# Designing a minibinder against the heme-degrading monooxygenase IsdG

The binder covers a surface of IsdG, from Bacillales, made up of aromatic and basic residues on helices, a lysine-rich loop and neighboring strands. The 94-residue minibinder meets it mainly with its second and third helices.

Target sequence: MVIVQNKTLITKGNGDLLVERFNKVGQIEHAEGFLGLEVLTNMKSKEQDEIVISTRWESKDDFYLWTKSQAFRDAHSGKNKRPDYIIGNEVSFFSVDVVRMPIAQAL

Starting binder: SIEEFLSQLFDDEELIERLLEALDYMEYYADQFIAIYEAFGESDEEIHDYLVEMFADWLYEDFGDEIDDEQMEELEEAIEEMVYERIQAYRRRR

Here is the predicted structure of the unmutated complex.
């Protein structure tokens, strides 16, 4: 199980504009091995807003195949202009080695 | 420059501006996808060929009704050069 994070740096005060773009179900929810998407705001950022798009997958190959899929291409089609509020981004990959659940869910 | 290149192919200033914005956005995505696909062990050639194909598809979808076949071929060549340069820039940082 893996987590892929796209950390996006946003002009100060505009992080909610990126967050709002993810308030709708997309094509990624139909992808094989997709386990969830979370949009995270770094609460300690001061000079820039920092938004992390975090996706969880059964395997790294599931994410890789999603990036090669027609659904991925279609989701990016028709986006002709980079939003003015995006400063930059960094993609990180994490292996999920240990998961601990609350007792009520583990039962 | 890319502006000079587009001005040689097109007369419509609004279309040129839209193409400049689209190519900038493709460059932004290229940097992300190069980092992703390199992490999965793809060669520079594999990355280049795939990104060029993907960006050409986006170009056809968004501008296919506004651009003739010769203009589209020239834009595809510009995309090939941009993707190649982005891969070289990635390698210089590593």
């Amino acid at each position: 199980m893996v987590i892929v994070q796209n950390k996006t740096l946003i002009t100060k005060g505009n992080g909610d504009l990126l967050v709002e773009r993810f308030n709708k179900v997309g094509q990624i929810e139909h992808a094989e091995g997709f386990l969830g998407l979370e949009v995270l705001t770094n609460m300690k950022s001061k000079e820039q807003d920092e938004i992390v798009i975090s996706t969880r997958w059964e395997s790294k190959d599931d994410f890789y195949l999603w990036t090669k899929s027609q659904a991925f291409r279609d989701a990016h089609s028709g986006k002709n202009k980079r939003p003015d509020y995006i400063i930059g981004n960094e993609v990180s990959f994490f292996s999920v080695d240990v998961v601990r659940m609350p007792i009520a869910q583990a039962l | 420059s890319i502006e000079e290149f587009l001005s040689q192919l097109f007369d419509d200033e609004e279309l040129i501006e839209r193409l400049l914005e689209a190519l900038d956005y493709m460059e932004y995505y290229a940097d992300q996808f190069i980092a992703i696909y390199e992490a999965f062990g793809e060669s520079d050639e594999e990355i280049h060929d795939y990104l060029v194909e993907m960006f050409a598809d986006w170009l056809y979808e968004d501008f296919g009704d506004e651009i003739d076949d010769e203009q589209m071929e020239e834009l595809e060549e510009a995309i090939e050069e941009m993707v190649y340069e982005r891969i070289q820039a990635y390698r210089r940082r590593r």

All structures and outcomes here are model predictions, not experimental results. Each design makes changes to the template, the best binder so far, and replaces it only by ranking higher.

## E21Q/A39H/S43T

Binder E21 forms a salt bridge with target K81, A39 touches target F93, and loop residue S43 has no lasting contact. What does E21Q/A39H/S43T do?

The design ranks higher and becomes the template. Q21 stays against K81 without the salt bridge, H39 meets F93, and T43 remains free. Histidine may cover the aromatic ring better than alanine, but no single change can take the credit.

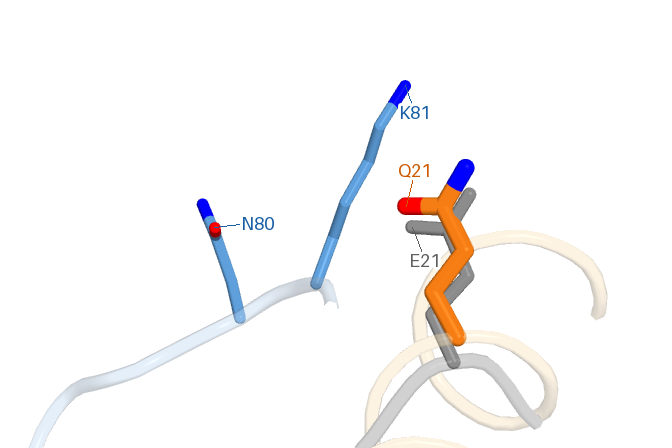
E21Q beside target N80 and K81, with the old side chain gray, the new one orange and target residues blue. Only one of the repeated predictions is pictured each time, with dashes for its possible hydrogen bonds; the description keeps to bonds found in a majority of the models.

## Y28W

Binder Y28, on helix 2, lies across target R82, I86, G88 and N89. How does the larger ring of Y28W fare?

The ranking holds about level. W28 reaches P83 and hydrogen-bonds to N89, while binder Y25 loses R82 and P83, so gains and losses may cancel.

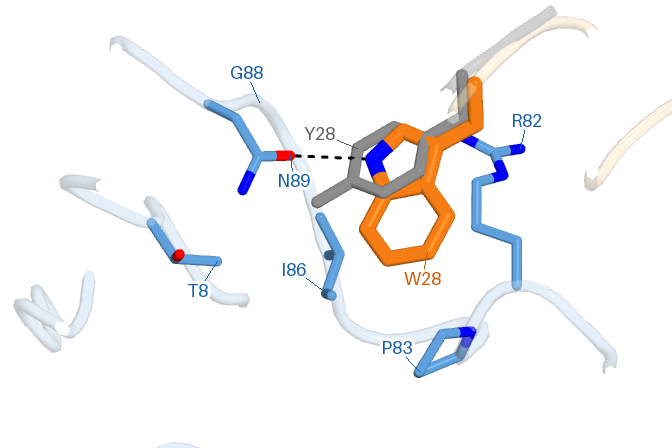
Y28W among target R82, P83, I86 and N89.

## Y25Q/E42F

Binder Y25 rests along the target loop from K79 to P83. Binder E42 hydrogen-bonds to target Y64 and pairs with K68. What follows from Y25Q/E42F?

This is a far poorer predicted binder, and the model cannot place it reliably. Losing a ring at one end of the interface and a salt bridge at the other may remove two anchors.

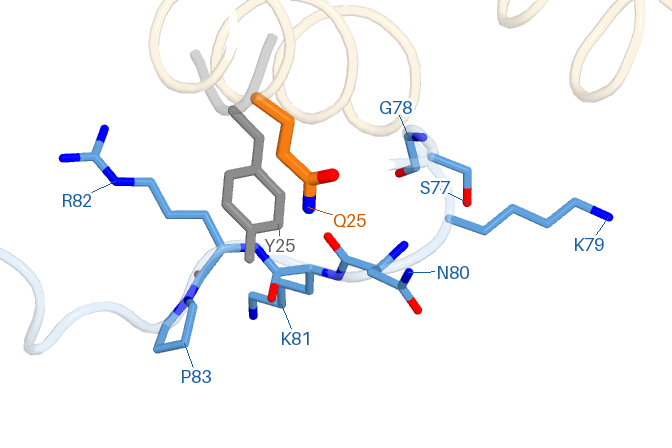
Y25Q with the target loop from S77 to P83.

## A35Y/D57S

Binder A35 grazes target F93, and D57, on helix 3, pairs with target R73. Does A35Y/D57S shift the balance?

The ranking scarcely moves. Y35 covers V91 and F93, but S57 gives up the salt bridge, possibly offsetting the added hydrophobic contact.

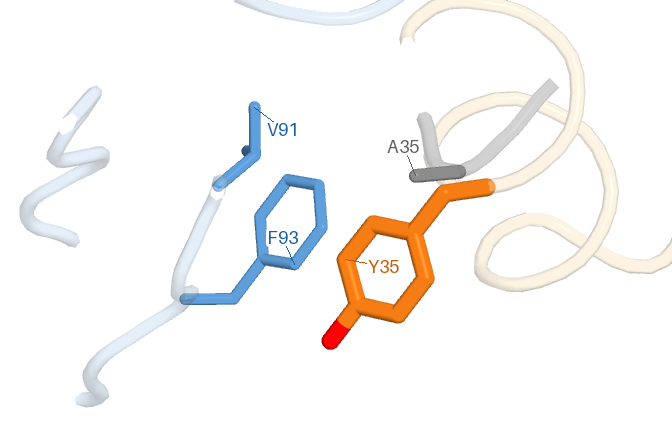
A35Y beside target V91 and F93.

## W58F

Binder W58, on helix 3, leans on target H76 and S77. What happens with the smaller ring of W58F?

The change is expected to help and joins the template. F58 keeps both partners and adds R73, which binder Y50 now also lies against. Less bulk may let the helix settle more comfortably.

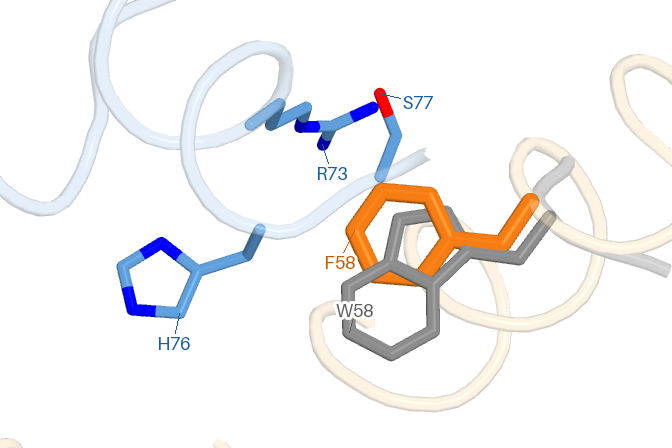
W58F near target R73, H76 and S77.

## Y29R/D62R

Binder Y29 touches target H76, and D62 touches target N80. How does Y29R/D62R suit these sites?

The modelled interaction gets weaker. R29 keeps H76, but R62 only brushes N80, and binder E53 loses its salt bridge to target R73. Adding this much positive charge near a basic surface may be unfavorable.

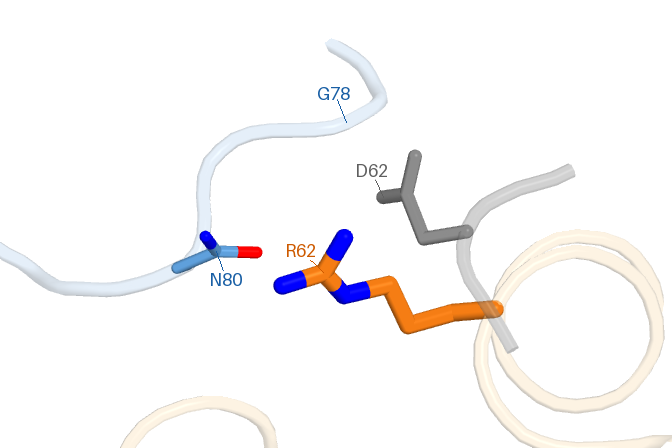
D62R near target G78 and N80.

## Y28L/Y29H/F63Y

Binder Y28 spans target R82 to N89, Y29 meets target H76, and the binder's F63 skims target N80. Where does Y28L/Y29H/F63Y land?

It ranks lower. H29 hydrogen-bonds to the H76 backbone, Y63 has no lasting partner, and L28 retains only R82. Reduced coverage at position 28 is a plausible cause.

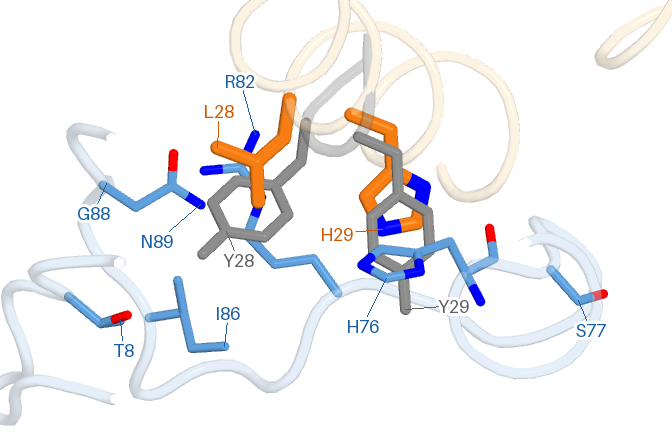
Y28L and Y29H with target H76, R82, I86 and N89.

## Y28W/Y37W

Binder Y37 lies on target Y64, T67 and K68 and hydrogen-bonds to the T67 backbone, while Y28 covers target R82 to N89. What comes of Y28W/Y37W?

Predicted binding is essentially unchanged. W37 keeps the same partners and a hydrogen bond to T67. W28 again bonds to N89 as binder Y25 loses some loop contacts. Both sites seem to accept either ring.

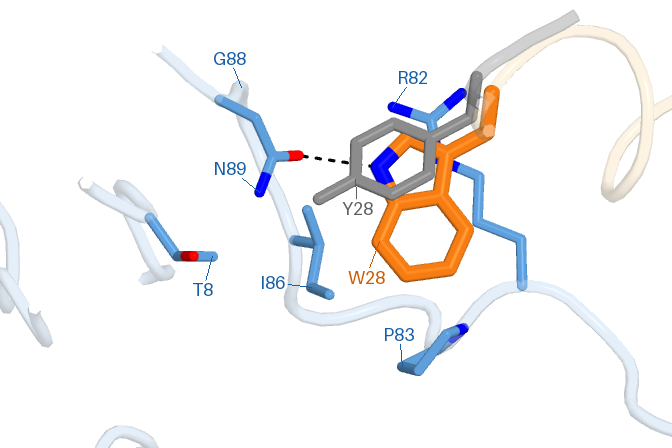
Y28W with target R82, P83, I86 and N89.

## Y25D/E42L/Y50N

Binder Y25 lines the target loop, E42 holds target Y64 and K68, and Y50 touches K68 and hydrogen-bonds to target R73. What does Y25D/E42L/Y50N bring?

It is predicted to weaken binding sharply. The binder shifts, D25 keeps only K81, and L42 and N50 hardly reach the target. An acid near the basic loop apparently cannot make up for these combined losses.

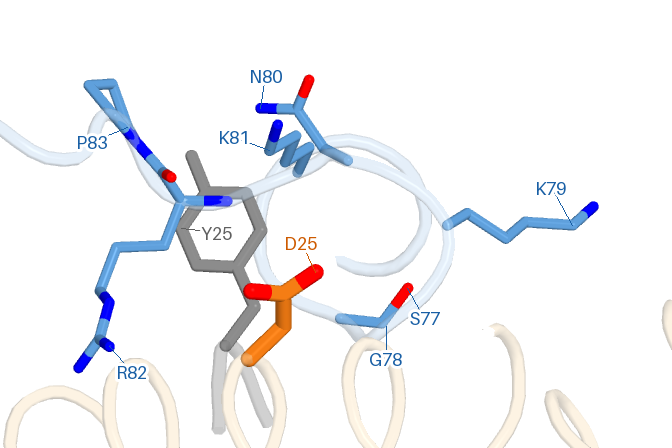
Y25D beside the target loop from S77 to P83.

## H39F/Y50G

Binder H39 sits on target F93, and Y50 on target K68 and R73. How does H39F/Y50G compare?

The two designs rank about equally. F39 keeps F93, while G50 makes almost no contact. Y50 may be dispensable, unless F39 masks its loss.

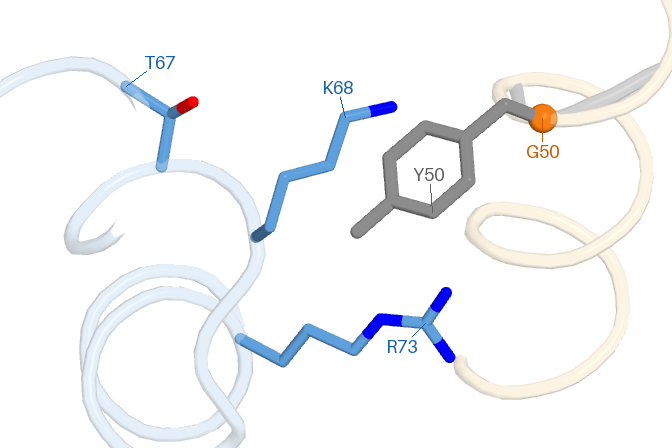
Y50G near target T67, K68 and R73.

## F40L/Y50A/E61Q

Binder F40 nestles among target K60, F63, Y64 and F93. Binder Y50 meets target K68 and R73, and E61 grazes target S77. What is the effect of F40L/Y50A/E61Q?

The combination is expected to hurt. L40 keeps the same neighbors, while A50 and Q61 make little contact. Since glycine at 50 was tolerated alongside H39F, a poorer fit of leucine in this aromatic pocket is a reasonable suspect.

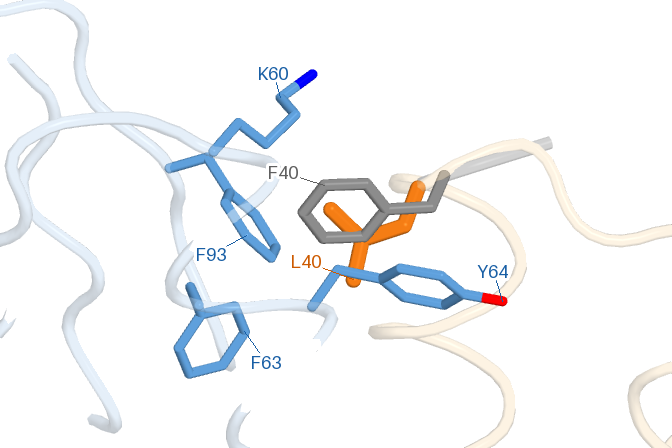
F40L among target K60, F63, Y64 and F93.

## Q21W/Y25A/Y28K

Binder Q21 touches target K81, while Y25 and Y28 cover the target loop and nearby strand. How does Q21W/Y25A/Y28K fare?

The result is a poorer predicted binder. W21 keeps K81, but A25 loses contact and K28 puts positive charge beside R82. Both repulsion and lost ring surface may contribute.

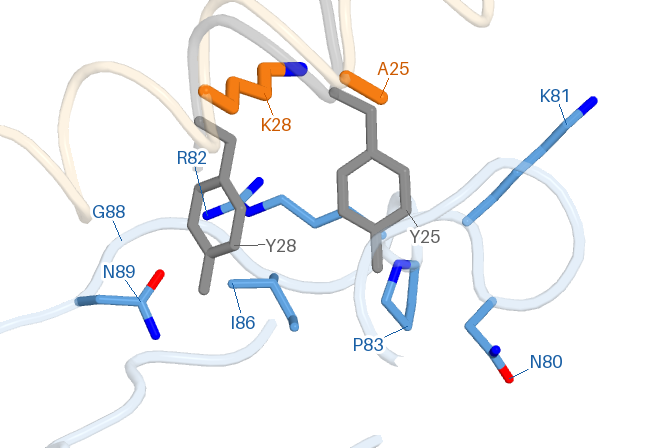
Y28K and Y25A near target K81, R82, I86 and N89.

## Y28A

Binder Y28 contacts target R82, I86, G88 and N89. What happens when Y28A alone removes its ring?

The modelled interaction gets much weaker. A28 reaches only R82, and binder A22 and Y25 lose loop contacts too. The ring probably both covers this patch and steadies its neighbors.

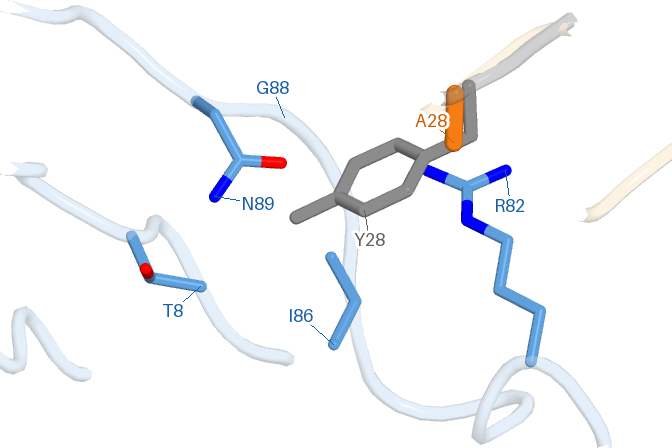
Y28A with target R82, I86, G88 and N89.

## Q21E/Y28W/H39A

Binder Q21 meets target K81, Y28 the patch around target I86, and H39 target F93. What does Q21E/Y28W/H39A do, with two starting residues restored?

It ranks lower. E21 and A39 keep those partners, and W28 bonds to N89. Y28W made little difference before, so the reversions are the likelier cause, though their contacts do not show why.

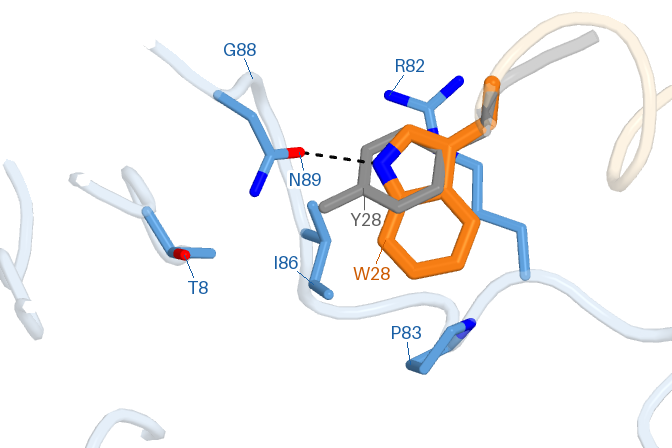
Y28W beside target R82, P83, I86 and N89.

## Y28W/Y29K

Binder Y28 lies over target R82 to N89, and Y29 against target H76. What does Y28W/Y29K yield?

The pair is predicted to strengthen binding and enters the template. W28 hydrogen-bonds to N89, K29 stays on H76, and binder Y25 gains a hydrogen bond to the H76 backbone. Lysine may leave room for this rearrangement, but it is never tested alone.

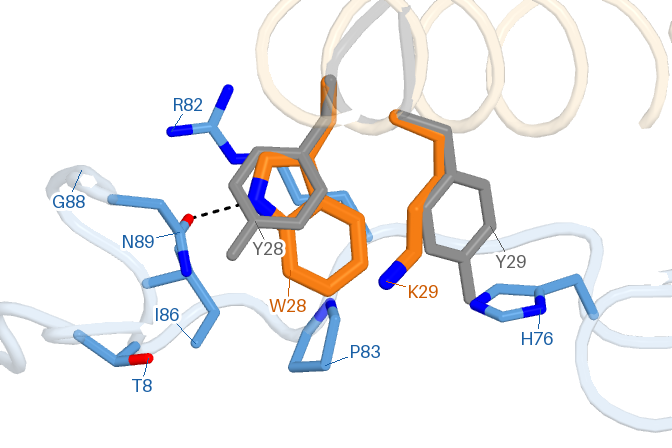
Y28W and Y29K with target H76, R82, P83, I86 and N89.

## E42D

Binder loop residue E42 hydrogen-bonds to target Y64 and forms a salt bridge with K68. Does the shorter reach of E42D matter?

The ranking stays about the same. D42 preserves both interactions, suggesting that either acid serves.

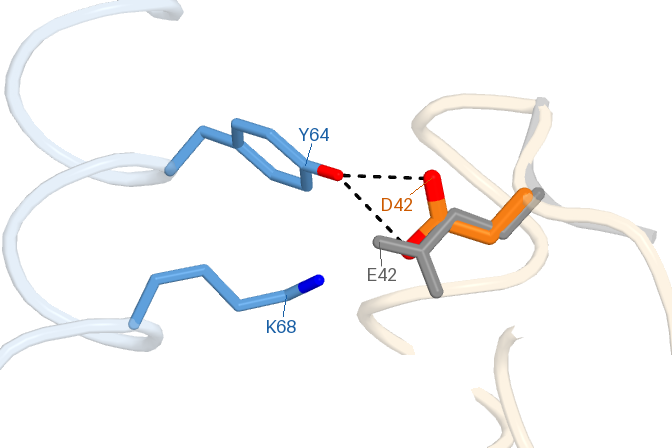
E42D with target Y64 and K68.

## A22F

Binder A22 makes a backbone-to-backbone hydrogen bond with target N80. What does A22F contribute?

Predicted binding hardly changes. F22 loses that bond and only brushes N80, so the ring seems to find little to cover.

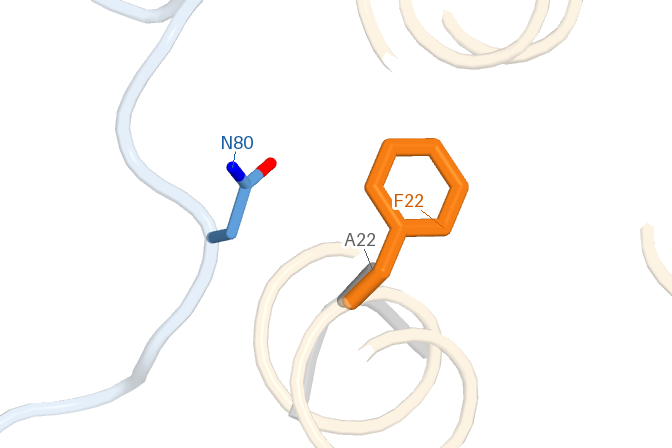
A22F beside target N80.

## F58A

Binder F58 rests on target H76 and S77. How does F58A compare?

It ranks about level. A58 keeps S77, and binder M54 picks up target F72 and H76, perhaps compensating. The earlier gain from W58F may therefore owe more to shedding bulk than to the phenyl ring.

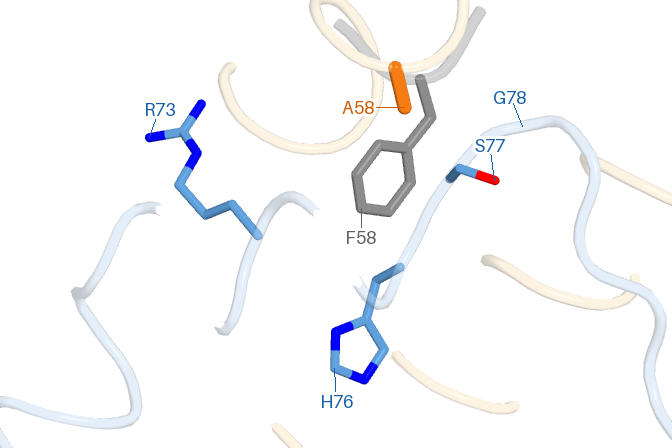
F58A near target R73, H76, S77 and G78.

## What this target wants from a binder

The best design carries E21Q/Y28W/Y29K/A39H/S43T/W58F. It is a far better predicted binder than the start, with a confidently modelled interface.

Final binder: SIEEFLSQLFDDEELIERLLQALDYMEWKADQFIAIYEHFGETDEEIHDYLVEMFADFLYEDFGDEIDDEQMEELEEAIEEMVYERIQAYRRRR

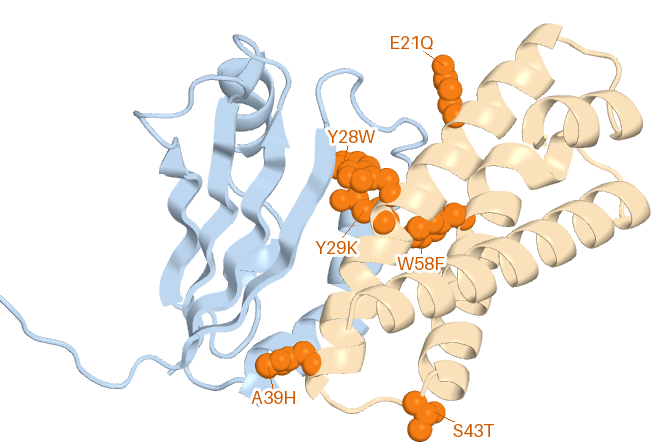
The final complex, with the target pale blue, the binder pale orange and side chains that differ from the start as orange spheres.

The predictions favor an interface carried by binder helix 2. The clearest need is a large aromatic at position 28, over target R82, I86 and N89. They also favor tyrosine at 25 along the target loop, phenylalanine at 40 in the aromatic pocket, and an acid at 42 facing target Y64 and K68, although losses at these positions always come with other changes. Position 37 accepts tyrosine or tryptophan. Binder Q32, F33 and I36 fill the middle of the interface but are untested.

Elsewhere, the predictions favor something smaller than tryptophan at 58, lysine at 29 together with W28, and Q21 together with H39. They disfavor small or non-aromatic residues at 28, stripping positions 25 and 42 together, and, less certainly, positive charge at 28 or 62 near the target's basic loop.